Biochemist: The target is an acylphosphatase from Bacteroidales: MKSVAITVKGRVQGVGYRFFILRHAKELGVKGFVKNLTNGDVYIEATGTPEQIDTLVKHCWSGPISSIVKEVIVEDSPNAHSSLFAIIS

The starting design is an antibody Fv: VH: QVQLVQSGAEVKKPGASVKVSCKASGYTFTNYYINWVRQAPGQGLEWMGDINLYSGKTQYDKKFQGRVTMTRDTSISTAYMELSRLRSDDTAVYYCARDWRQLYSPNQIDVWGQGTTVTVSS VL: DIQMTQSPSFLSASVGDRVTITCRASQGVIRLVAWYQQKPEKAPKRLIYAAINLSSGVPSRFSGSGSGTEFTLTISSLQPEDFATYYCQQNYGTPLTFGQGTKLEIK

Structure prediction before any mutation:
Amino acid sequence: MKSVAITVKGRVQGVGYRFFILRHAKELGVKGFVKNLTNGDVYIEATGTPEQIDTLVKHCWSGPISSIVKEVIVEDSPNAHSSLFAIIS
Amino acid sequence: QVQLVQSGAEVKKPGASVKVSCKASGYTFTNYYINWVRQAPGQGLEWMGDINLYSGKTQYDKKFQGRVTMTRDTSISTAYMELSRLRSDDTAVYYCARDWRQLYSPNQIDVWGQGTTVTVSS
Amino acid sequence: DIQMTQSPSFLSASVGDRVTITCRASQGVIRLVAWYQQKPEKAPKRLIYAAINLSSGVPSRFSGSGSGTEFTLTISSLQPEDFATYYCQQNYGTPLTFGQGTKLEIK
């Protein structure tokens, strides 16, 4: 199991991005959360197998049709998650 | 300012080996992958494999498994690709290319070396 | 392996023309496609990443679109320096695979 923090930059707020990530994270069985940041970024913390994390990051780069993803920054995180993936504020 | 500078052209006989170097500058070498891609004369681009420059772990296209070895020397920021048991159809330009993405990220090639011509002839 | 098929293989066009090159993936790759320009005896240069994003320093006449299995590169007004070979490439999975290339020639 691996835990990561993901920062997504681009036109990623107000375009259905968090719902897109929630849907794919639930499908994968990844635990954690996604939220909007005040600077316009989307922030994700996720816990899963390395394979689940790799797949989630691929979706982070795609995003929904209305989004423009410029950069995805992935870092190891000390925060392990066991709760069902959720959108938080 | 990110640069990949490759070793010079090589002429080899069938059955020999070639080792191409790729020296990186302008970034933190071990944070990235290096991909190796070749292009035969008049042909398209063919991915050969990549190497994680931090761990040294490799993955190779099945076509080259058993003939290719990718290594690195982190002390001089240099990656290497060695291809053994050369045949005439290994004649190509060999490129190294930086994958700027961290682990868990899909490969994203962004900067290419200038290419190294390897000619295999009797 | 994921096959990338480009269309057309050759394209002849005049300066000022709008040019579109298409690429089809043999399976869904979401938006994980890049486009490269290669001039004779030069290394490829990335134009587009993640299907739609211009790489730094690439002129705005270049644009990319698509998701899933169908992708396009468009040059809105062809310039003399745009005569080159263009490749699509998926980075959804390994082995990374390239389209066979589209050679764009001056008419």

How does it sit?

Structural biologist: The structures, and every verdict on binding, are computed rather than measured. Numbering is sequential along each chain; H: and L: mark the binder's heavy and light chains, and unprefixed residues are the target's.

CDR-L1 lies against the helix bearing Lys58, His59, Trp61 and Ser62 and hydrogen-bonds to the following loop. CDR-L2 meets the strand at Ile68 and Val69, CDR-L3 touches Lys58, and CDR-H3 covers Trp61 and reaches Lys2 and Val4. Each trial starts from the best design so far, the template, and is compared with it.

Biochemist: Trial 1 changes L:Ile30, which rests on Lys58, His59 and Ser62, to His. Does that improve recognition?

Structural biologist: No, predicted recognition is far worse. No reliable pose emerges, so I can only infer that a polar ring suits this helix surface poorly.

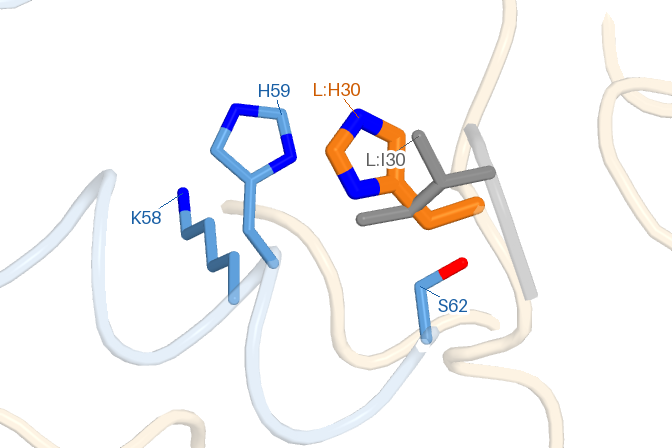
L:Ile30 to His beside Lys58, His59 and Ser62, with the old side chain gray, the new one orange and target residues blue. The close-ups each come from a single predicted structure, whose polar contacts are dashed; the text follows the consensus of the predictions, so the two can differ.

Biochemist: Trial 2 combines L:Ile30 to Leu with H:Gln108 to Gly, where the glutamine only grazes Trp61. What is the impact on binding strength?

Structural biologist: It is predicted to decrease. L:Leu30 touches Lys58 and His59 but not Ser62, and H:Gly108 makes no lasting contact. H:Tyr104 loses Val4 and Pro50, and L:Arg31 stops packing against Ile65. This trial alone cannot apportion the blame.

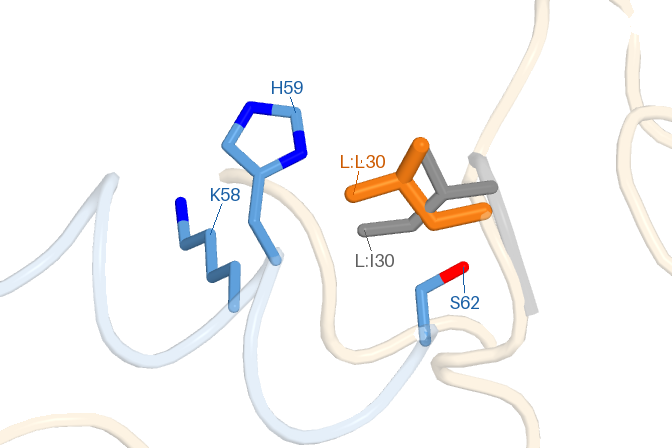
L:Ile30 to Leu, with Lys58, His59 and Ser62.

Biochemist: Trial 3 changes H:Arg101, which has no stable target contact, to Glu. How does that alter binding?

Structural biologist: It severely erodes predicted binding and leaves the pose uncertain. The contacts don't explain this, though reversing the charge may disturb CDR-H3.

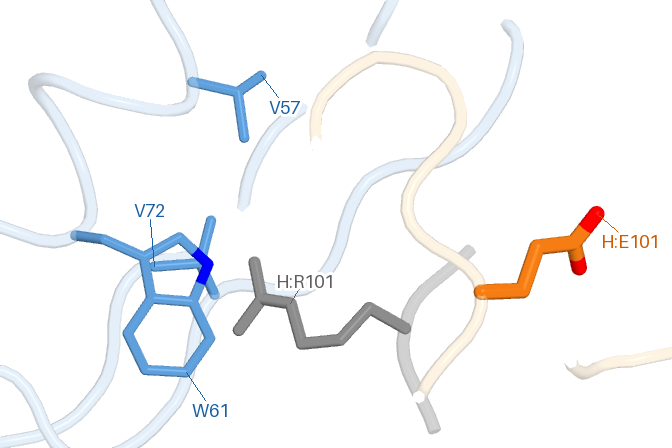
H:Arg101 to Glu, laid onto the template's pose, with Val57, Trp61 and Val72.

Biochemist: Trial 4 is L:Ile30 to Leu alone, at the contact with Lys58, His59 and Ser62. Upgrade or downgrade?

Structural biologist: A large predicted upgrade, and it becomes the template. Leucine keeps those contacts, and L:Ala50 now meets Trp61. Moving the branch away from the backbone probably gives a better hydrophobic fit. It also implicates H:Gly108 in trial 2's setback.

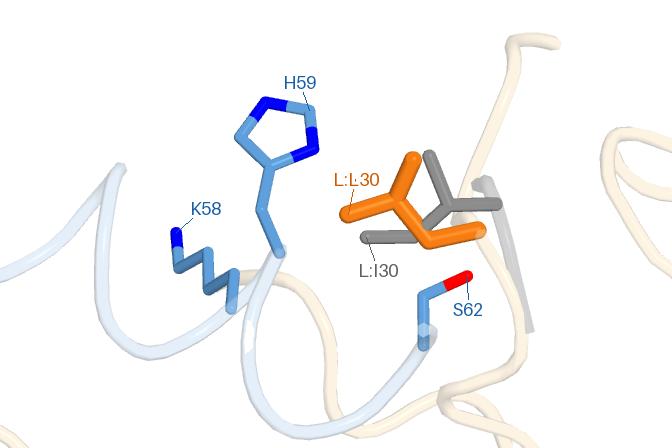
L:Ile30 to Leu against Lys58, His59 and Ser62.

Biochemist: Trial 5 changes H:Tyr104 to Asn and L:Tyr92 to Glu. The first tyrosine lies against Lys2, Val4, Pro50 and Ile53; the second touches Lys58 and hydrogen-bonds to it through its own backbone. Is binding increased, decreased or unchanged?

Structural biologist: Greatly decreased, by prediction. H:Asn104 keeps Ile53 and hydrogen-bonds to Lys2 and Asp54, while L:Glu92 adds a salt bridge to the existing Lys58 contacts. The new polar bonds apparently cannot repay the loss of the rings, though either change could be responsible.

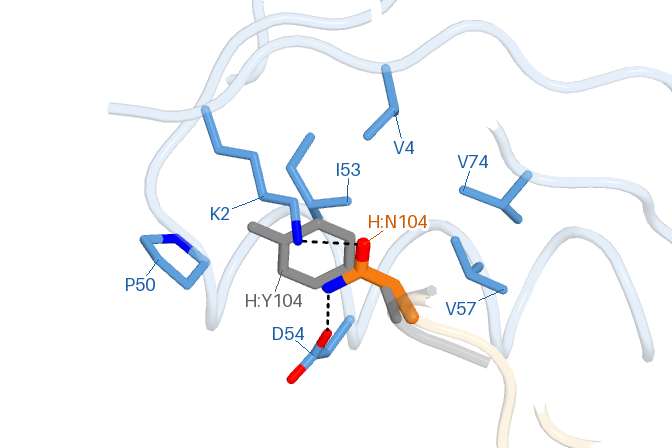
H:Tyr104 to Asn, with Lys2, Val4, Pro50, Ile53 and Asp54.

Biochemist: Trial 6 is L:Arg31 to Gln. The arginine leans on Ser62 and hydrogen-bonds to the backbone of Ser62, Ile65 and Ser67. Stronger or weaker?

Structural biologist: Much weaker, as modelled. Glutamine still touches Ser62 but makes none of those bonds, and H:Trp100 loses Trp61. Backbone carbonyls at a helix's end favor a nearby positive charge, which may be what glutamine lacks.

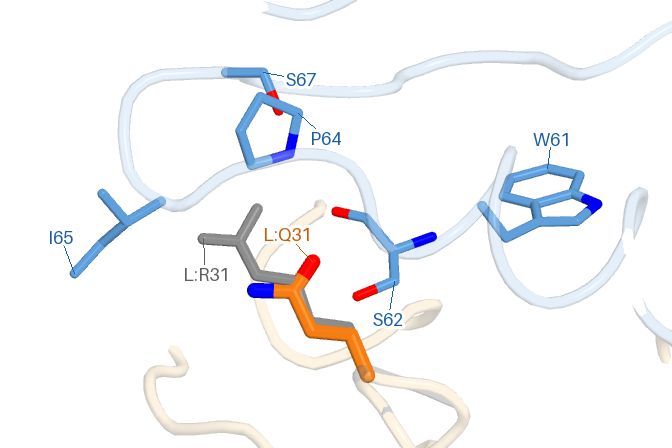
L:Arg31 to Gln, with Trp61, Ser62, Pro64, Ile65 and Ser67.

Biochemist: Trial 7 changes H:Tyr54 to Ser in CDR-H2 and H:Asn107 to Ala in CDR-H3. Neither original residue consistently touches the target. Does recognition improve?

Structural biologist: Yes, predicted recognition improves, and both changes enter the template. The new residues make no consistent contact either, so the contacts leave the gain unexplained, and neither change can take sole credit.

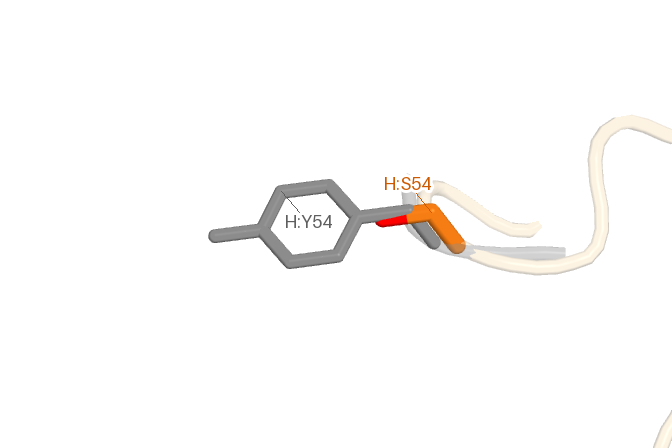
H:Tyr54 to Ser, with no target residue near enough to draw.

Biochemist: Trial 8 changes L:Arg31 to Lys. Here the arginine makes the same backbone bonds and lies against Ser62 and Ile65. What happens to binding strength?

Structural biologist: It is predicted to stay about the same, so the template keeps arginine. Lysine retains only the packing against Ser62. Set beside glutamine, this suggests that positive charge matters more than those particular hydrogen bonds.

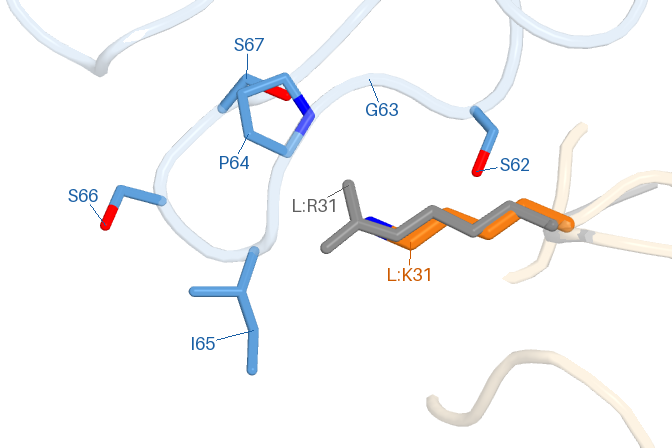
L:Arg31 to Lys, with the target stretch from Ser62 through Ser67.

Biochemist: Trial 9 pairs H:Pro106 to Phe with L:Leu32 to Gln. Both original residues touch Trp61, and the leucine also meets Lys58. How does binding respond?

Structural biologist: Computed binding erodes sharply, and no dependable pose remains. Phenylalanine may crowd Trp61, or glutamine may spoil its nonpolar cover; the two aren't separated here.

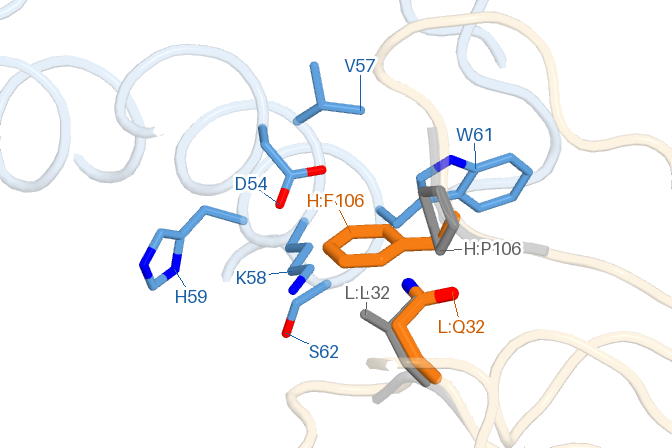
L:Leu32 to Gln and H:Pro106 to Phe, laid onto the template's pose, with Val57, Lys58 and Trp61.

Biochemist: Trial 10 changes framework residue L:Tyr49 to Asp. The tyrosine contacts Trp61 and hydrogen-bonds to the Lys70 backbone. Is that an upgrade or a downgrade?

Structural biologist: A steep predicted downgrade. Aspartate holds neither contact, and L:Leu32 loses Trp61. It is probably too short and too polar to replace the ring.

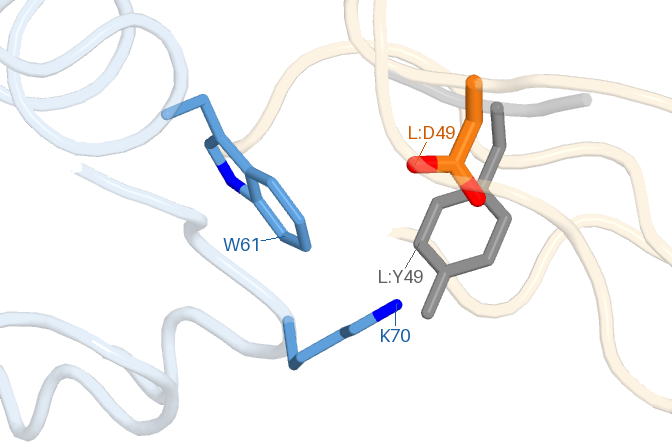
L:Tyr49 to Asp, with Trp61 and Lys70.

Biochemist: Trial 11 changes H:Trp100 to Leu and H:Pro106 to Tyr, both at positions touching Trp61. How would you classify the effect on binding?

Structural biologist: As a large predicted decrease. H:Tyr106 touches Trp61, but H:Leu100 doesn't. H:Tyr104 trades Lys2 and Val4 for Trp61 and Glu71, and H:Leu103 loses Asp76. The missing tryptophan, the bulk of H:Tyr106, or both could be the cause.

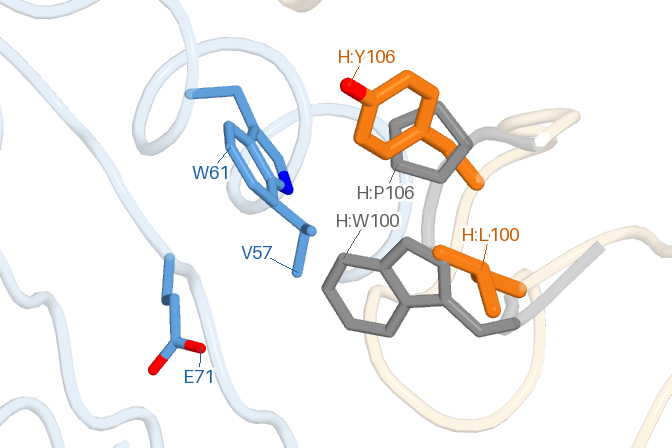
H:Pro106 to Tyr and H:Trp100 to Leu, with Val57, Trp61 and Glu71.

Biochemist: Trial 12 changes only H:Pro106, on Trp61, to Val. Stronger or weaker?

Structural biologist: Stronger in the prediction, and valine joins the template. It keeps Trp61 while the loop's other contacts shift. H:Leu103 leaves Asp76, meets Ile73 and forms a backbone-to-backbone hydrogen bond with Val74. H:Tyr104 leaves Lys2 and Val4, and its backbone bonds to Trp61. Replacing rigid proline with a compact residue plausibly lets the loop settle against the strand without crowding.

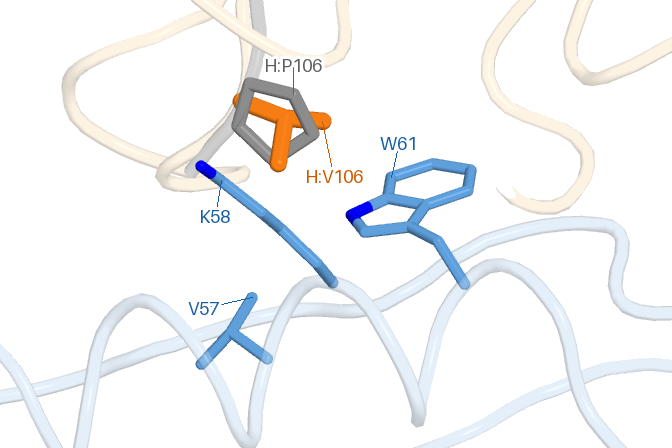
H:Pro106 to Val, with Val57, Lys58 and Trp61.

Biochemist: Trial 13 changes H:Ser105, which touches Val74, to Thr, and H:Val106, on Trp61, back to Pro. Is recognition improved?

Structural biologist: No, modelled recognition worsens. Threonine only brushes Val57, while proline keeps Trp61. H:Leu103 returns to Asp76, H:Tyr104 meets Val4 and Pro50, and the contacts gained in trial 12 vanish. That reversal points to proline, although threonine may contribute.

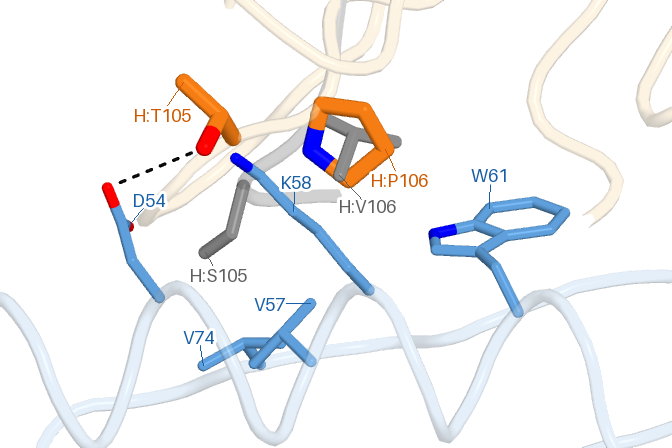
H:Ser105 to Thr and H:Val106 to Pro, with Val57, Trp61 and Val74.

Biochemist: Trial 14 changes H:Ser105, on Val74, to Val, and L:Ile52, on Ile68, to Val. What is the impact?

Structural biologist: Predicted binding strength is essentially unaffected, so the template stays. H:Val105 reaches Asp54, Val57 and Val74, and H:Val106 gains Lys58, but L:Val52 scarcely reaches Ile68. A gain and a loss may cancel, or both may be minor.

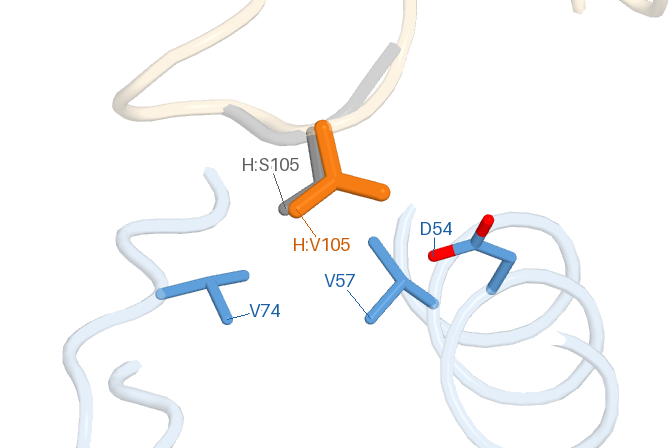
H:Ser105 to Val, with Asp54, Val57 and Val74.

Biochemist: Trial 15 changes L:Tyr49, whose contact is now just the hydrogen bond to the Lys70 backbone, to Lys. What does that do to binding?

Structural biologist: It erodes predicted binding badly. Lysine keeps that bond and H:Tyr104 gains Val72, but H:Ser105 loses Val74, L:Ile52 loses Ile68, and L:Arg31 loses its bond to Ser67. Together with the aspartate result, this suggests the neutral ring helps seat the wider interface.

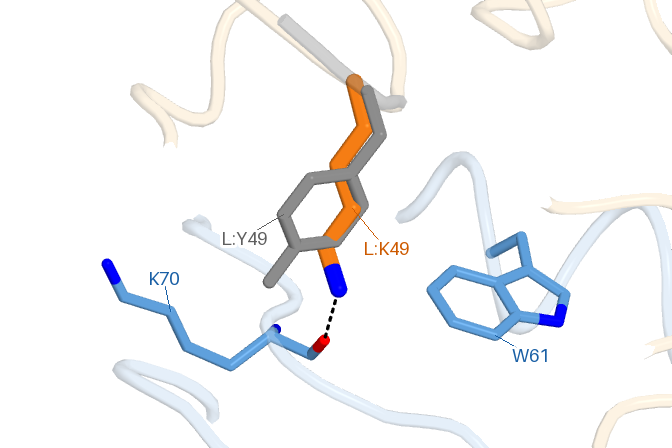
L:Tyr49 to Lys, with Trp61 and Lys70.

Biochemist: Which design is best overall?

Structural biologist: The one from trial 12, carrying L:Ile30 to Leu, H:Tyr54 to Ser, H:Asn107 to Ala and H:Pro106 to Val. It is predicted to bind far better than the start, with a confidently modelled interface.

Its sequence is: VH: QVQLVQSGAEVKKPGASVKVSCKASGYTFTNYYINWVRQAPGQGLEWMGDINLSSGKTQYDKKFQGRVTMTRDTSISTAYMELSRLRSDDTAVYYCARDWRQLYSVAQIDVWGQGTTVTVSS VL: DIQMTQSPSFLSASVGDRVTITCRASQGVLRLVAWYQQKPEKAPKRLIYAAINLSSGVPSRFSGSGSGTEFTLTISSLQPEDFATYYCQQNYGTPLTFGQGTKLEIK

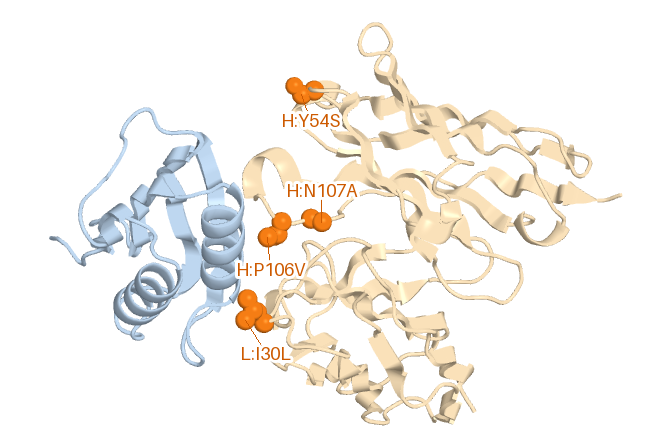
The whole final complex, with the target pale blue, the binder pale orange and side chains that differ from the start as orange spheres.

Biochemist: So what does this target want from a binder?

Structural biologist: The predictions favor aliphatic side chains against the helix: L:Leu30 on Lys58, His59 and Ser62, with L:Leu32 and a compact H:Val106 on Trp61. They favor a positive charge, Arg or Lys, at L:31 by the helix's end, and tyrosine at L:49 beside the Lys70 backbone.

In the best model, L:Ile52 touches Ile68, while L:Asn53 and H:Leu103 bond to the strand's backbone at Val69 and Val74. H:Tyr104 spans Trp61 and Glu71, and L:Tyr92 holds Lys58.

The predictions disfavor His at L:30, Gln at L:31, Asp or Lys at L:49, and Pro at H:106. They also disfavor Glu at H:101 and Gly at H:108, although those positions make little or no contact. Large rings at H:106, a smaller residue at H:100, and polar replacements at L:32, L:92 or H:104 look risky too, but that evidence comes only from paired changes.